# Editing a minibinder against a fungal BTB/POZ domain-containing protein

An arginine on one of the target's helices offers a binder both a positive charge and a long stem to pack against. The target is a BTB/POZ domain-containing protein from the Eurotiomycetidae fungi, possibly a single domain of it, and the binder is an 89-residue helical miniprotein. All structures and binding effects here are inferred by computation, not observed.

Target sequence: MVRFMYEADYDGSGSNRGRISPMLFNARVYEVAEKYSILHLKERAKTKFKDAVRTCWDMDDFSPAIKEVYTNTPSIDRGLRDIISQTAFQNIESLLRKDDFQSVLVEYPGFSADVVRLQANSSHPPPANPQRTRCNNCGYNIY

Starting binder: SEEEKEMEKLEKEMEKIMEEMIKVFKERRKKKKESGEDNEDYIDEVLDFFEAFIAAFVEYEEARKNGKKEKMEDALKKMKKILAALKNR

That arginine is the target's R44. From helix 2 of the binder, D44, D48 and E51 form salt bridges with it, while L47, F50, I54, A55 and F57 cover neighboring, mostly nonpolar ground. Helix 1 lies against the target's Y36, I38 and H40.

Each candidate is made from, and compared with, the best design so far, called the reference. Edits always name binder residues, and carry forward only when a candidate becomes the reference.

## M18→F + A55→K + F57→L

The modeled complex suggests that these edits greatly loosen binding. F18 keeps the contact with the target's Y36 and adds I38, while K55 and L57 still meet the target's F25 and V32, but the binder sits differently. A charge beside an aromatic ring or the smaller side chain at 57 could be costly, though no edit is tested alone.

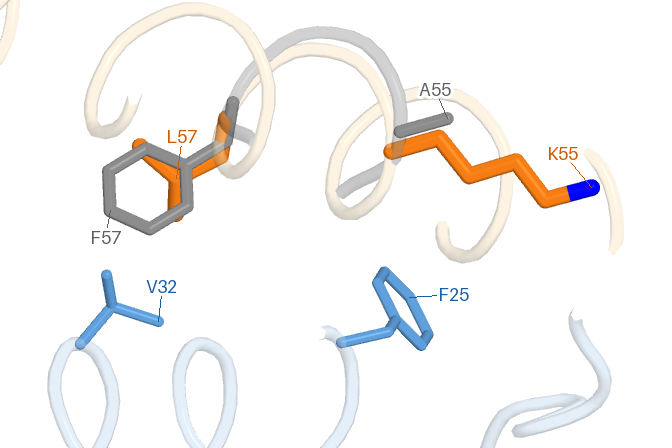
A55→K and F57→L near the target's F25 and V32, with the old binder overlaid on the new pose; old side chains are gray, new ones orange and target residues blue. Only one of the repeated predictions is pictured each time, with dashes for its possible hydrogen bonds; a bond that most other predictions lack is treated as absent in the text.

## E62→Q

Predicted engagement with the target is comparable to the reference. Neither side chain makes a steady target contact, so removing the charge probably matters little.

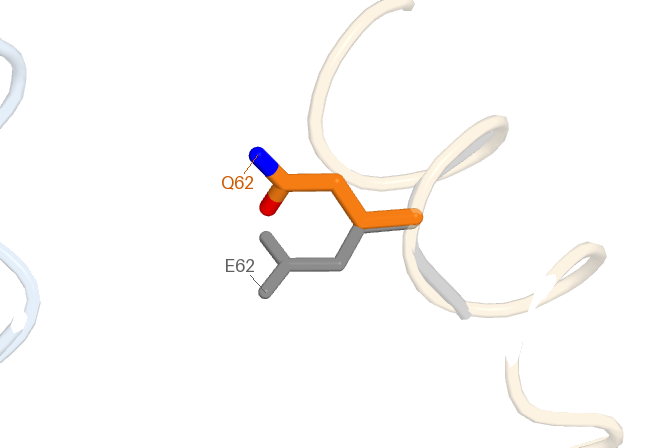
E62→Q, with the old binder overlaid on the new pose and no target residue near enough to draw.

## I54→A

The model estimates that this edit sharply diminishes binding. I54 packs against the target's V29 and V32, and with alanine the binder cannot be placed reliably. A lone methyl group probably leaves this hydrophobic patch unfilled.

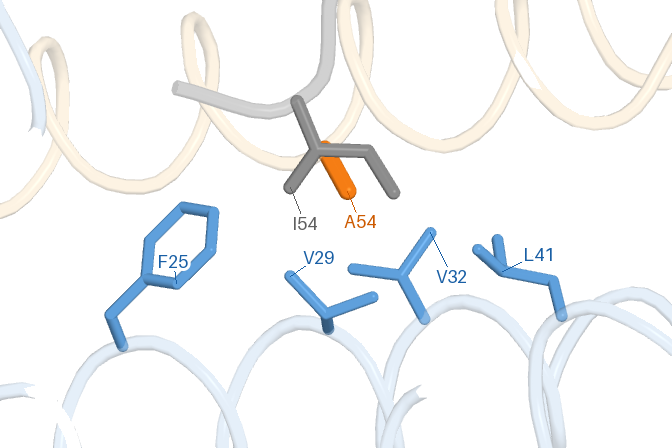
I54→A beside the target's F25, V29, V32 and L41.

## R29→V

Carrying valine here, the binder is predicted to bind more strongly, and it becomes the reference. R29 packs and hydrogen-bonds with the target's H40, whereas V29 only grazes it and the pose shifts. Lost contacts do not explain a gain, but shedding a long, positive side chain may let the binder settle better.

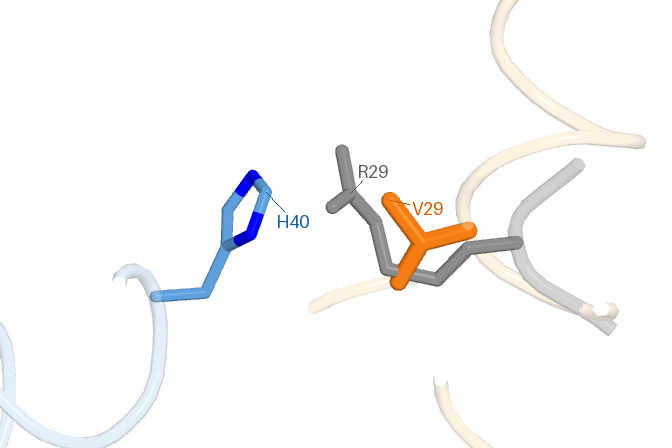
R29→V beside the target's H40.

## M18→I + F25→S

In prediction, this pair is a setback. I18 still meets the target's Y36, but S25 gives up the packing that the binder's F25 has with the target's I38, and the pose moves. Losing that nonpolar cover is a plausible cause, although the isoleucine may contribute.

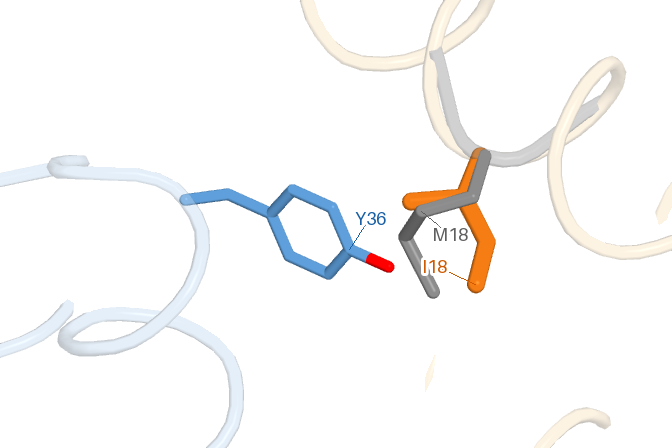
M18→I beside the target's Y36, with the old binder overlaid on the new pose.

## D44→N + E59→M

The modeled complex suggests essentially unchanged binding. N44 keeps the backbone hydrogen bond with the target's R44 but loses the salt bridge, and position 59 has no steady contact either way. This salt bridge seems dispensable, perhaps because the binder's D48 and E51 also pair with the arginine.

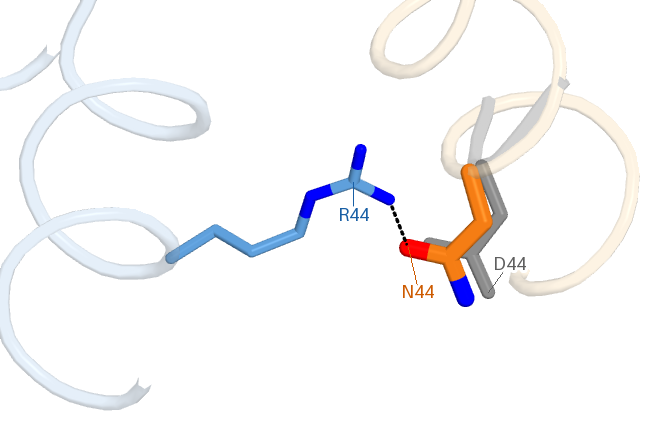
D44→N beside the target's R44, with the old binder overlaid on the new pose.

## I22→A + A55→Y

Predicted engagement improves, and this candidate becomes the reference. Where A55 meets only the target's F25, the broad ring of Y55 also reaches the target's loop residue I20. A22 still packs on the target's Y36, and the binder's K26 gains a hydrogen bond to that tyrosine's backbone. The ring may add buried surface while the alanine lets helix 1 approach, but their shares cannot be separated.

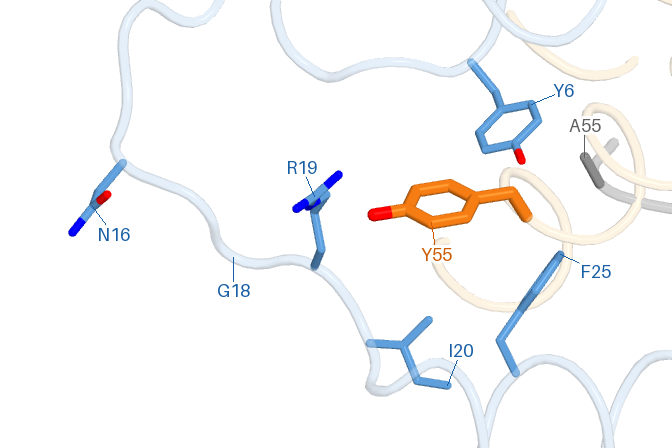
A55→Y among the target's Y6, N16, G18, R19, I20 and F25.

## E19→K + E51→K

The model estimates a large loss of binding. K19 packs against the target's Y36, which E19 only brushes. K51 gives up salt bridges with the target's R44 and K48 and lies against its F25 instead.

The pose shifts, and despite new packing from helix 1, the binder loses D44's backbone hydrogen bond and D48's salt bridge with the target's R44, plus E61's salt bridge with its R28. Repulsion between K51 and the basic patch is a likely explanation, though not an isolated one.

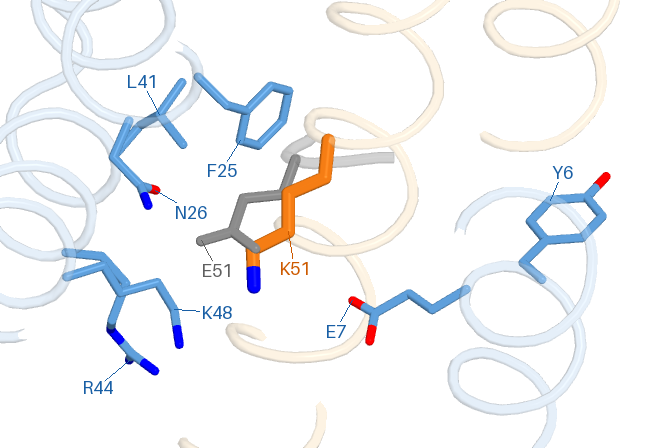
E51→K with the target's Y6, E7, F25, N26, L41, R44 and K48.

## D44→S + F50→K

With these edits, the binder is predicted to be far weaker, and no dependable pose emerges. In the reference, D44 engages the target's R44 and F50 covers its I38 and L41. Since the earlier loss of charge at 44 is tolerated, suspicion falls mainly on a lysine facing nonpolar residues, although serine is not tested alone.

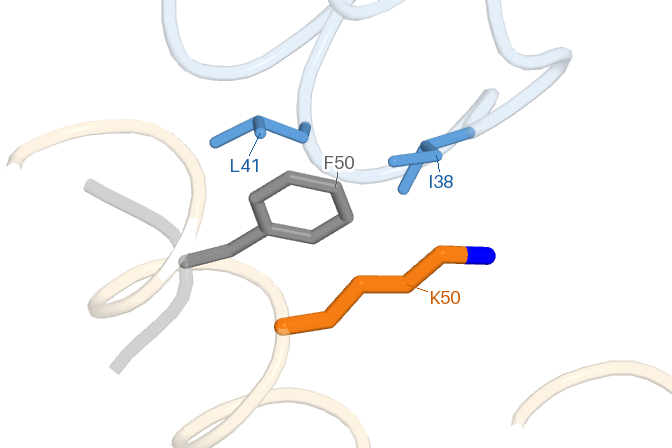
F50→K beside the target's I38 and L41.

## E62→Q on the current reference

This is again a neutral change in the prediction. Position 62 still has no steady partner on the target, as either the acid or the amide.

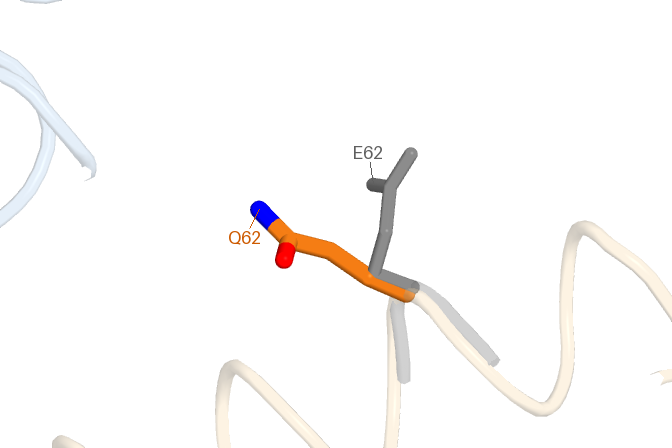
E62→Q, with no target residue close enough to show.

## D48→L + A85→V

The modeled complex suggests looser binding. In this reference D48 forms salt bridges with the target's R3 and R44, while L48 hardly reaches R44. The binder's E51 gains packing on that arginine, but its D44 loses the backbone hydrogen bond. Position 85, on helix 3, makes no steady target contact, so the missing acid is the likelier cause.

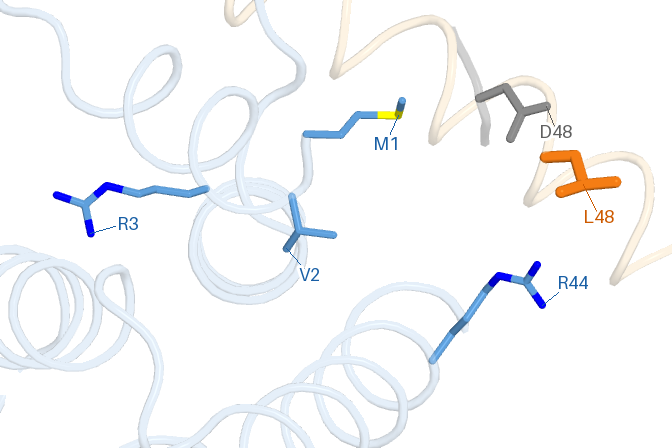
D48→L near the target's M1, V2, R3 and R44.

## A22→K + D48→I

Predicted engagement falls steeply, leaving no trustworthy pose. A long, charged side chain replaces the alanine packed against the target's Y36, and the acid that pairs with its R3 and R44 disappears. Crowding and lost charge pairing could both contribute.

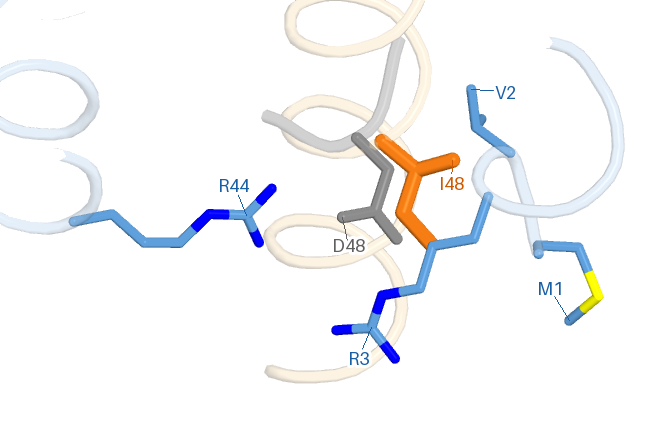
D48→I near the target's M1, V2, R3 and R44, with the candidate overlaid on the reference pose.

## E19→I

The model estimates no real change in binding. Both side chains merely skim the target's Y36, so added hydrophobicity probably finds little to bury.

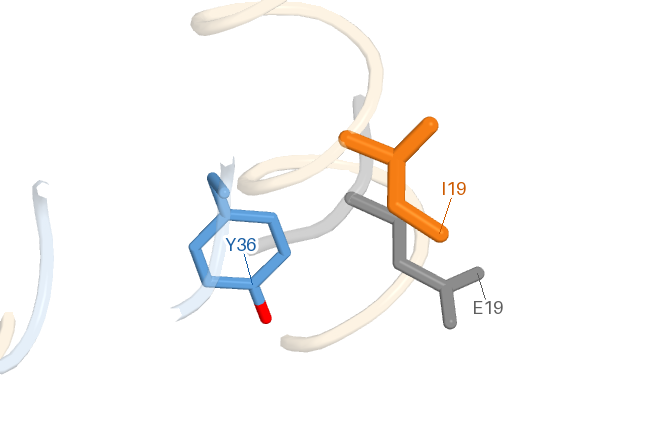
E19→I near the target's Y36.

## A22→I + F50→I

Carrying both isoleucines, the binder is expected to be much weaker. I22 packs on the target's Y36, as alanine does. I50 loses the target's I38 and scarcely touches L41, and the binder's D44 loses its salt bridge. Position 50 appears to need reach as well as hydrophobicity, although restoring bulk at 22 may also hurt.

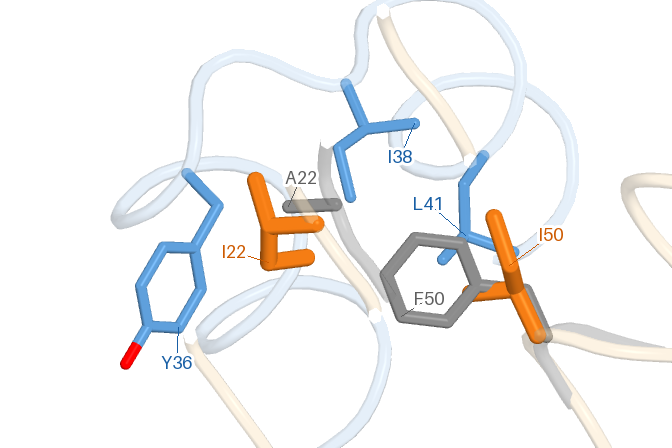
A22→I and F50→I with the target's Y36, I38 and L41.

## K26→L

The prediction for this edit is a setback. Leucine packs against the target's I38 but cannot donate the hydrogen bond that K26 makes to the backbone of its Y36. As a single edit, this suggests that the polar link is worth more than the replacement packing.

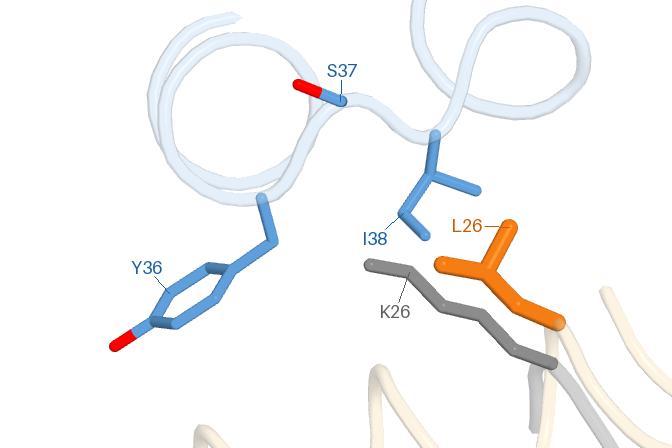
K26→L beside the target's Y36, S37 and I38.

## K33→E + F49→I + Y60→L

The modeled complex suggests tighter binding, and this candidate becomes the reference. E33 hydrogen-bonds to the target's H40, which K33 only grazes. The binder's K26 adds packing on the target's I38, while its D44 loses the backbone hydrogen bond. Positions 49 and 60 have no steady target contact before or after, so any effect from them is presumably indirect.

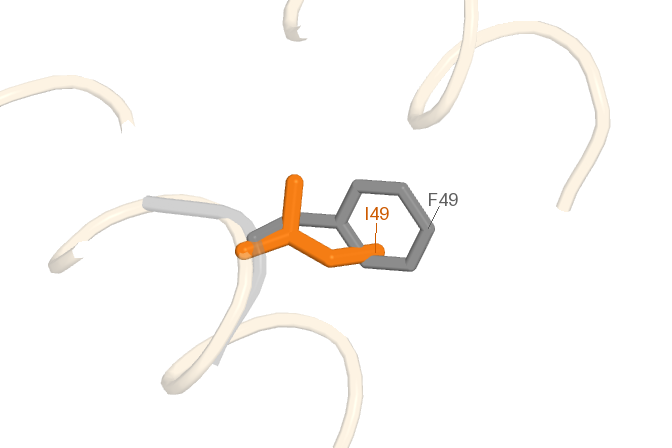
F49→I, with the old binder overlaid on the new pose and no target residue within drawing range.

## E33→K

Predicted engagement is comparable to the reference, so E33 stays. Lysine now also hydrogen-bonds to the target's H40. The pose shifts: the binder's Y55 gains a hydrogen bond to the backbone of the target's G18, while K26 loses its packing and D44 its salt bridge.

This reversal suggests that the preceding gain does not depend on glutamate. It more likely comes from F49→I, Y60→L or both, perhaps through the binder's internal packing, which the interface contacts cannot confirm.

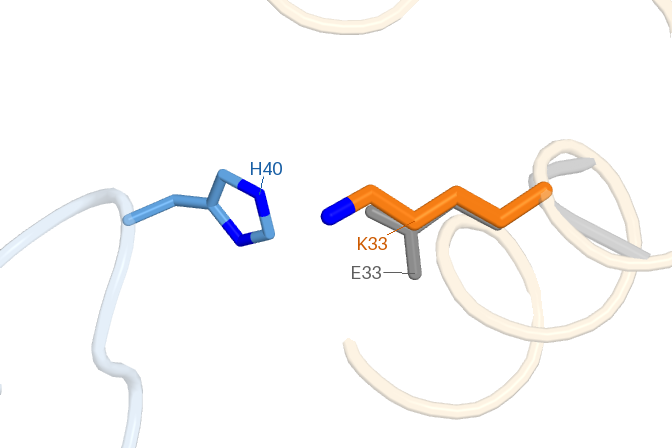
E33→K beside the target's H40.

## The final design

The best design overall carries I22→A + R29→V + K33→E + F49→I + A55→Y + Y60→L. It is predicted to bind far better than the starting binder, and its interface is modeled with confidence.

Final binder: SEEEKEMEKLEKEMEKIMEEMAKVFKERVKKKEESGEDNEDYIDEVLDIFEAFIYAFVELEEARKNGKKEKMEDALKKMKKILAALKNR

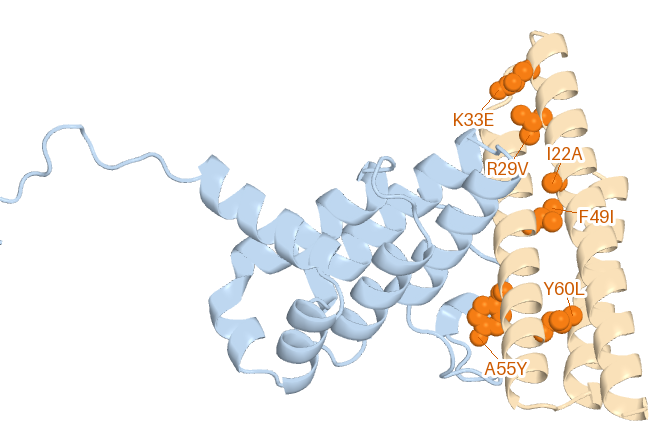
The final complex, with the target pale blue, the binder pale orange and side chains that differ from the start as orange spheres.

## What this target wants from a binder

The predictions favor a well-filled hydrophobic center on the binder's helix 2. I54 covers the target's F25, V29 and V32, F50 reaches its I38 and L41, and Y55 extends to its I20. The binder's L47 and V58 add packing but are never varied. Candidates that shrink 54 or 50, or put lysine at 50 or 55, fare much worse, though only I54→A is tested alone.

Beside that center, the predictions favor acids at binder positions 48 and 51, facing the target's R44 and K48, over a nonpolar residue at 48 or a lysine at 51. The binder's E61 pairs with the target's R28, while the charge at binder position 44 seems less important.

On helix 1, they favor K26 as a donor to the backbone of the target's Y36, phenylalanine at 25 against its I38, and valine over arginine at 29. Alanine at 22, introduced together with Y55, is preferred to the bulkier residues tried in other combinations. Binder positions 19, 33 and 62 tolerate the single edits tested, while I49 and L60 are worth keeping together even without steady target contacts.